Nanobody designs against Actinomadura coerulea barstar

The target was the RNase (barnase) inhibitor barstar from Actinomadura coerulea, possibly one domain of the full protein.

Target sequence: MTSPPHWLTLTSDPVPGAVDGHACRTRAAFFHEAARALDLPDYFGHNWDALLDCLRDLDQPALTVARADELLAEEDPRDLAILLEILAEREVPTTFAAAPERMPVLRTRLAAALP

Starting nanobody, numbered sequentially rather than by an antibody scheme: EVQLQASGGGLVQAGGSLRLSCAASGRTSILPGIAWFRQAPGKEREFVTAIRWSDGSTSYTDSVKGRFTISRDNAKNTVYLEMNSLKPEDTAVYYCATSYSDDLRDLSDPSKLRYWGQGTQVTVSS

All structures and effects on binding described here came from computation, not from experiment.

When K112S was applied to CDR3 of the starting nanobody, the first baseline, predicted binding weakened. K112 had made no steady contact with the target, yet the design could no longer be placed with confidence. The contacts did not explain the loss.

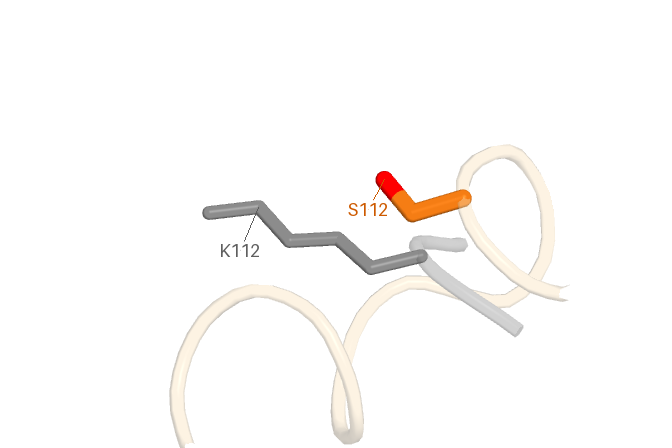
Close-up of K112S, with no target residue near enough to draw; in close-ups the old side chain is gray, the new one orange and target residues blue. Throughout, dashed lines are the polar contacts of just the one model drawn; the text goes by what most predictions agree on, which may be fewer bonds.

After S29G and P32D in CDR1 and Y100V in CDR3, modelled binding fell below the baseline, and no reliable pose emerged. S29 and P32 had only grazed target R78, but Y100 had packed against target W48, D49, I82 and I86, with a backbone hydrogen bond to D49. Valine may have been too small for that largely hydrophobic patch, although the edits were not separated.

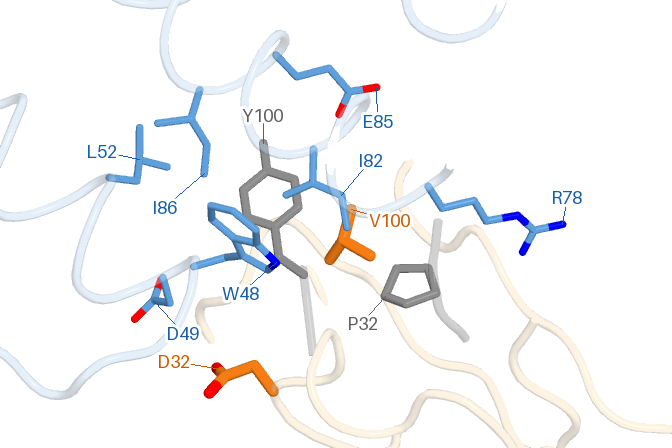
Y100V and P32D, with target W48, D49, L52, R78, I82, E85 and I86.

For R27D in CDR1, the predicted consequence was a loss of binding, with an uncertain pose. Binder R27 had packed against target E85 and P115 and formed a salt bridge with E85. Aspartate was shorter and carried the same charge as E85, so it probably replaced attraction with repulsion.

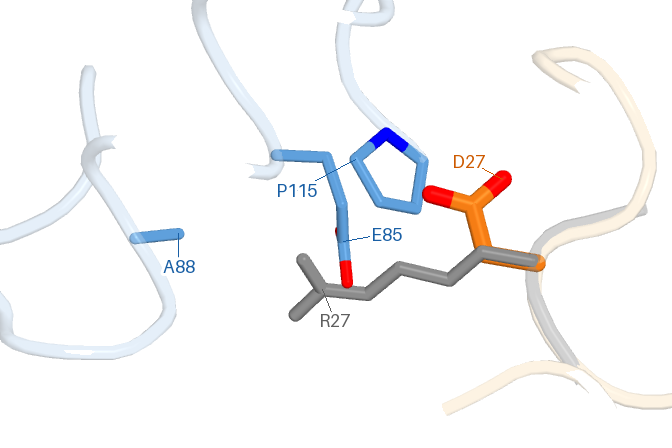
Binder edit R27D, with target E85, A88 and P115.

With I30T and P32L in CDR1 and S108A in CDR3, the computed interaction was greatly reinforced, and this design became the baseline. I30 had packed on target A81 and E85, whereas T30 lay against A81 and I82. Where proline had only brushed target R78, L32 packed on both R78 and I82. Binder R27 gained a hydrogen bond to the backbone of target A81, while W53 in CDR2 lost its packing on R78. Position 108 made no steady contact before or after. Better coverage of the hydrophobic I82 was a plausible cause, but no single edit could be credited.

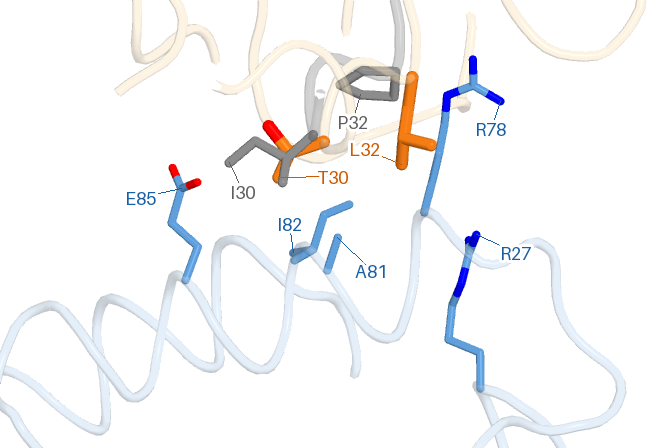
I30T and P32L, with target R27, R78, A81, I82 and E85.

Adding T30M in CDR1 with Y100R and D102T in CDR3 was expected to make binding much weaker, and the pose became unreliable. T30 had packed on target A81 and I82, Y100 on the patch around target W48, and D102 had formed a salt bridge with the target's R27. Burying a charge at position 100, neutralizing position 102 or lengthening position 30 could each have contributed.

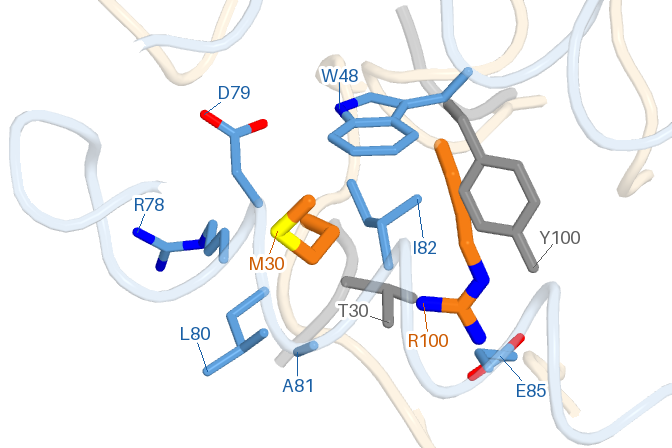
Y100R and T30M laid onto the earlier design's pose, with target W48, R78, A81, I82 and E85 among the residues drawn.

When S29L was applied to CDR1, predicted binding strengthened, and the edit was carried forward. Serine had made only glancing contact with target R78 and A81. L29 packed on A81 and formed a backbone hydrogen bond with R78. The larger side chain may have covered the small alanine and helped seat the loop against the helix.

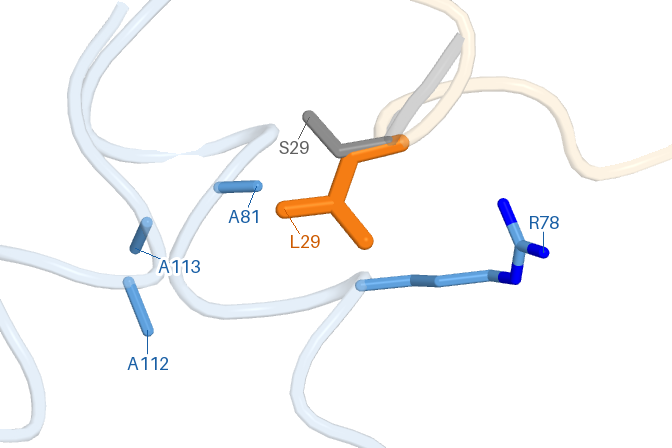
S29L, with target R78, A81, A112 and A113.

After L29S, T30I and L32P, which restored the starting CDR1, modelled binding fell far below the baseline. S29 kept the backbone hydrogen bond to target R78 but not the packing on A81, and P32 gave up the packing on R78 and I82. I30 contacted A81, I82 and E85. Hydrogen bonds from binder R27 to the target A81 backbone, T28 to target R78 and S99 to target D49 also disappeared. Because A108 was still present, the result suggested that the earlier gains had come mainly from CDR1.

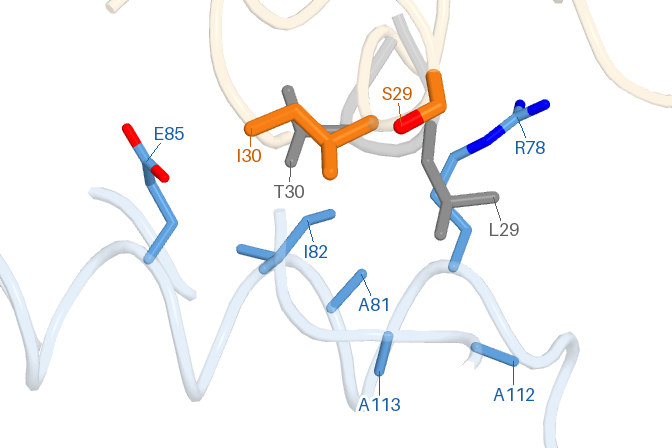
T30I and L29S, with target R78, A81, I82, E85, A112 and A113.

For L29Y and T30L in CDR1 with R114Q in CDR3, the predicted consequence was a large loss, and the model found no dependable pose. R114 had formed salt bridges with target D49 and D53, hydrogen-bonded to the D49 backbone and packed on D49 and L52. Neutral glutamine could not supply the salt bridges, and the bulkier CDR1 residues may have crowded target A81. Their shares of the loss were unresolved.

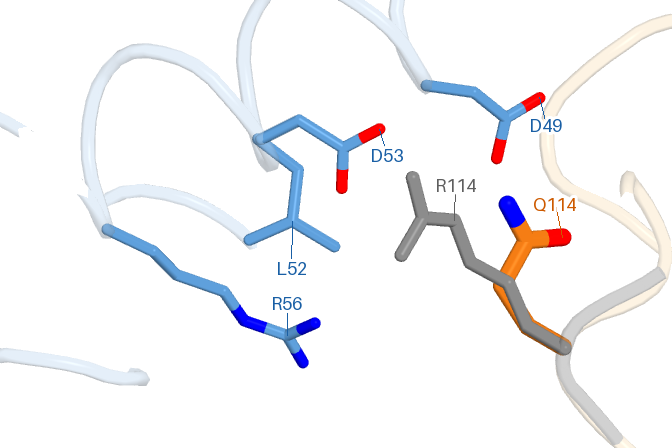
R114Q laid onto the earlier design's pose, with target D49, L52, D53 and R56.

With Y100G alone in CDR3, the computed interaction was severely undermined, leaving the placement uncertain. The tyrosine had packed against target W48, D49, L52, I82 and I86. Glycine could in principle keep the backbone hydrogen bond to D49, but it offered no side chain and would make the loop more flexible. Together with the valine and arginine designs, this suggested a need for a large, uncharged side chain here.

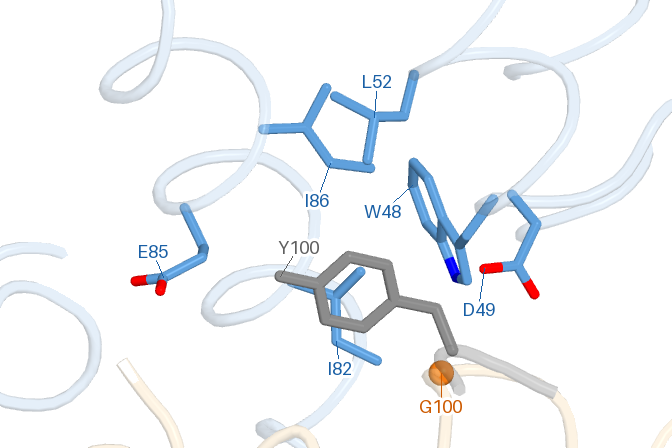
Y100G laid onto the earlier design's pose, with target W48, D49, L52, I82, E85 and I86.

Adding L31I to CDR1 was expected to make binding tighter, and this design became the baseline. Both leucine and isoleucine contacted the target through a backbone hydrogen bond to R78, so the contacts at this position did not explain the gain. The β-branched side chain may have favored the bound shape of the loop.

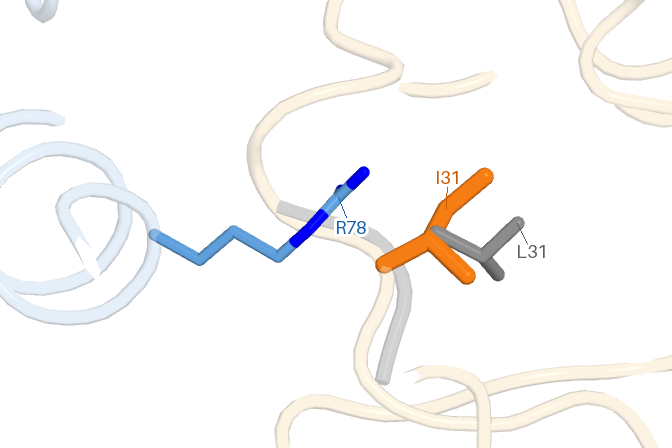
L31I, with target R78.

When L29F in CDR1, W53Q in CDR2 and S99N in CDR3 were applied, predicted binding weakened sharply and the pose was unresolved. L29 had packed on target R78 and A81, W53 had only skimmed R78, and S99 had hydrogen-bonded to target D49. The ring at position 29 or the larger residue at 99 may have fitted poorly, though a role for W53Q could not be excluded.

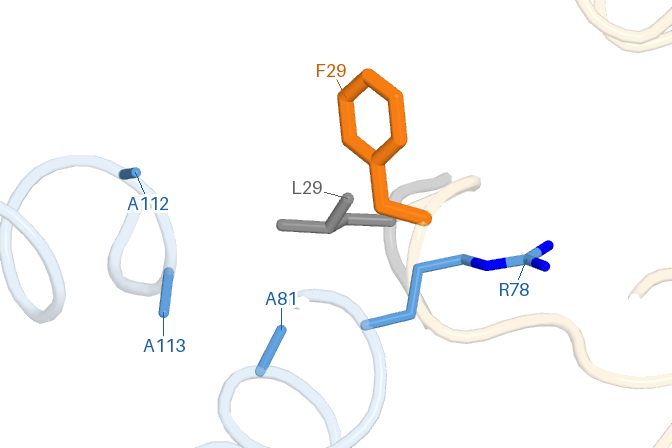
L29F, with target R78, A81, A112 and A113.

After S99A in CDR3, modelled binding stayed about level with the baseline, which kept its serine. The hydrogen bond to target D49 was lost, and alanine made only slight contact there. That bond therefore appeared to contribute little, at least when the replacement was small.

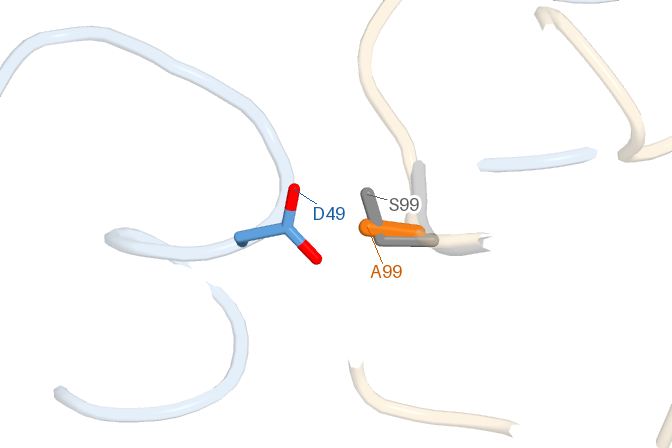
S99A, with target D49.

For I31L in CDR1 with S99T and R114I in CDR3, the predicted consequence was a large loss, without a trustworthy pose. I31L undid an earlier gain, and S99T added a branched side chain beside target D49. Isoleucine at position 114 could not reproduce the salt bridges to target D49 and D53. That was a likely contributor, but it was not isolated.

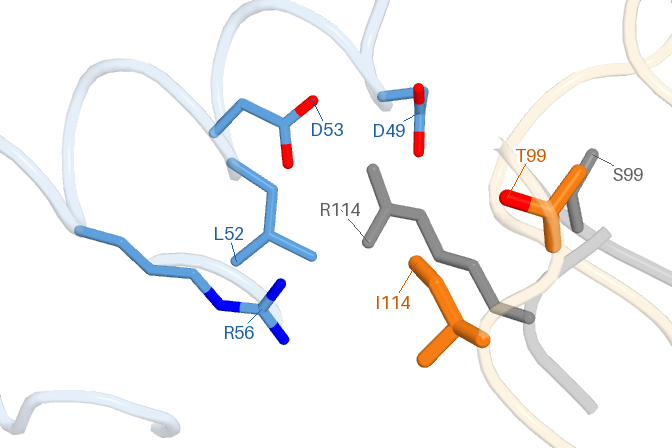
R114I and S99T, with target D49, L52, D53 and R56.

With L29F in CDR1 and S99K and D102V in CDR3, the computed interaction was strongly undermined, and the nanobody could not be positioned reliably. Valine removed the charge that had paired with the target's R27, and phenylalanine again brought a ring to the site beside target R78 and A81. Lysine could in principle pair with target D49 but may have been too long for the serine's place. Any of these could have been responsible.

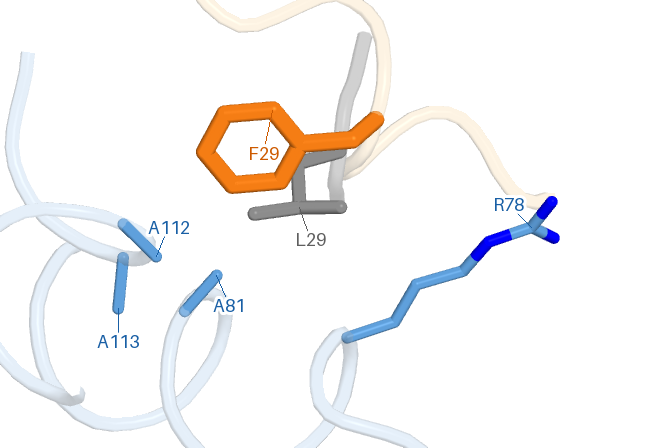
L29F, with target R78, A81, A112 and A113.

Adding P110V to CDR3 was expected to make little difference to binding, and the baseline was kept. Neither residue made steady contact with the target, consistent with a tolerant position outside the interface.

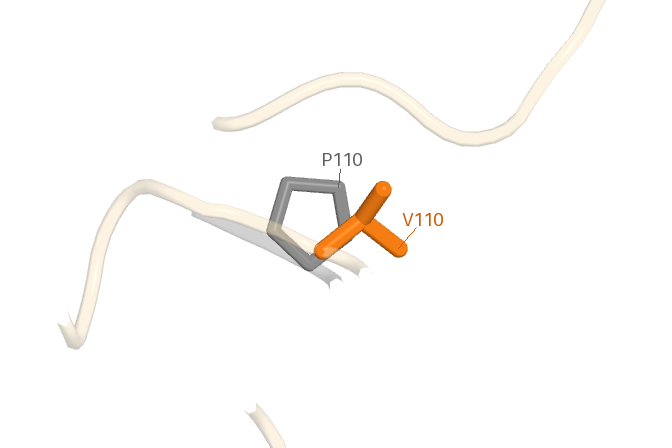
P110V, with no target residue near enough to draw.

When L32Y was applied to CDR1, predicted binding weakened greatly, and no well-defined pose remained. Leucine had packed on target R78 and I82. The longer, rigid tyrosine with its polar hydroxyl probably did not fit that space. Since proline had hardly reached the target, the site seemed to suit a medium-sized aliphatic side chain.

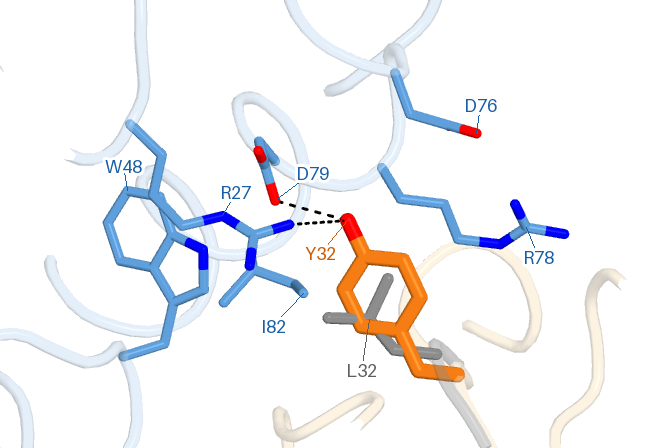
L32Y, with target R27, W48, D76, R78, D79 and I82.

After L29N in CDR1 with R105E and D106Q in CDR3, modelled binding rose, and this design became the baseline. N29 lost the leucine's packing and backbone hydrogen bond, and only lightly touched target R78, A81, A112 and A113. Position 105 had no steady contact before or after, while Q106 newly brushed target N47. These contacts did not account for the gain or assign it to one edit, but they showed that leucine was not required at position 29.

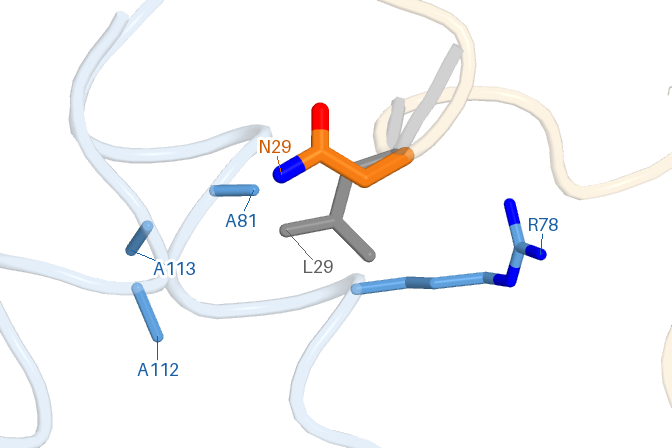
L29N, with target R78, A81, A112 and A113.

For R114E in CDR3, the predicted consequence was a loss of binding, and arginine was retained. R114 had sat close to the like charge of target R56, and glutamate formed a salt bridge with that residue. However, the salt bridges to target D49 and D53, the hydrogen bond to the D49 backbone and the packing on D49 and L52 were lost, as was the packing of binder Y100 on D49. Pairing with the aspartates apparently mattered more than pairing with R56.

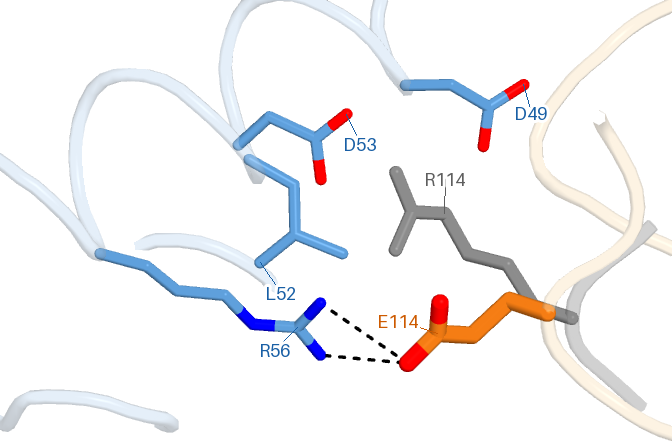
R114E, with target D49, L52, D53 and R56.

The best design overall carried S29N, I30T, L31I, P32L, R105E, D106Q and S108A. It was predicted to bind far better than the starting nanobody, with a confidently modelled interface.

Best design: EVQLQASGGGLVQAGGSLRLSCAASGRTNTILGIAWFRQAPGKEREFVTAIRWSDGSTSYTDSVKGRFTISRDNAKNTVYLEMNSLKPEDTAVYYCATSYSDDLEQLADPSKLRYWGQGTQVTVSS

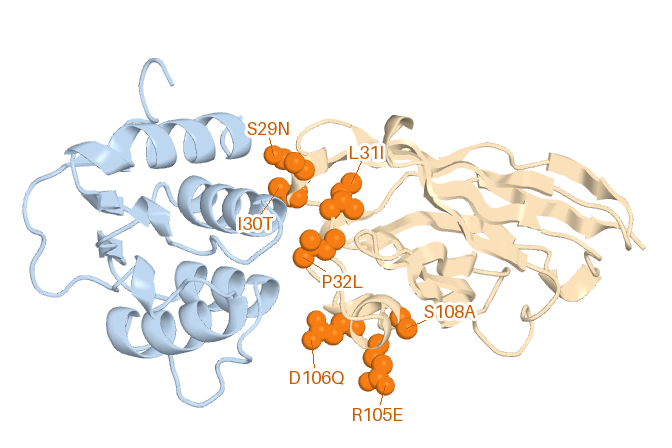
The whole final complex, with the target in pale blue, the binder in pale orange and the side chains that differ from the start as orange spheres.

The predictions favored a binder that covered the target's hydrophobic patch and matched the charges around it. In CDR3, this meant a large aromatic residue, Y100, against target W48, I82 and I86, and a positive R114 against target D49 and D53. Binder D102 paired with the target's R27, although it was never edited alone. In CDR1, the predictions favored a positive binder R27 beside target E85, a compact T30 on target A81 and I82, and an aliphatic L32 on target R78 and I82. Isoleucine was preferred to leucine at position 31, whose backbone, like that of T28, hydrogen-bonded to target R78. Position 29 accepted leucine or asparagine, position 99 serine or alanine, and position 110 proline or valine.

The predictions argued against acidic residues at binder positions 27 and 114, glycine at 100, tyrosine at 32 and serine in place of K112, despite its lack of steady contact. Aromatic residues at 29 and larger residues at 30 or 99 also appeared only in designs predicted to bind more weakly, but always alongside other edits, so the case against them was less certain.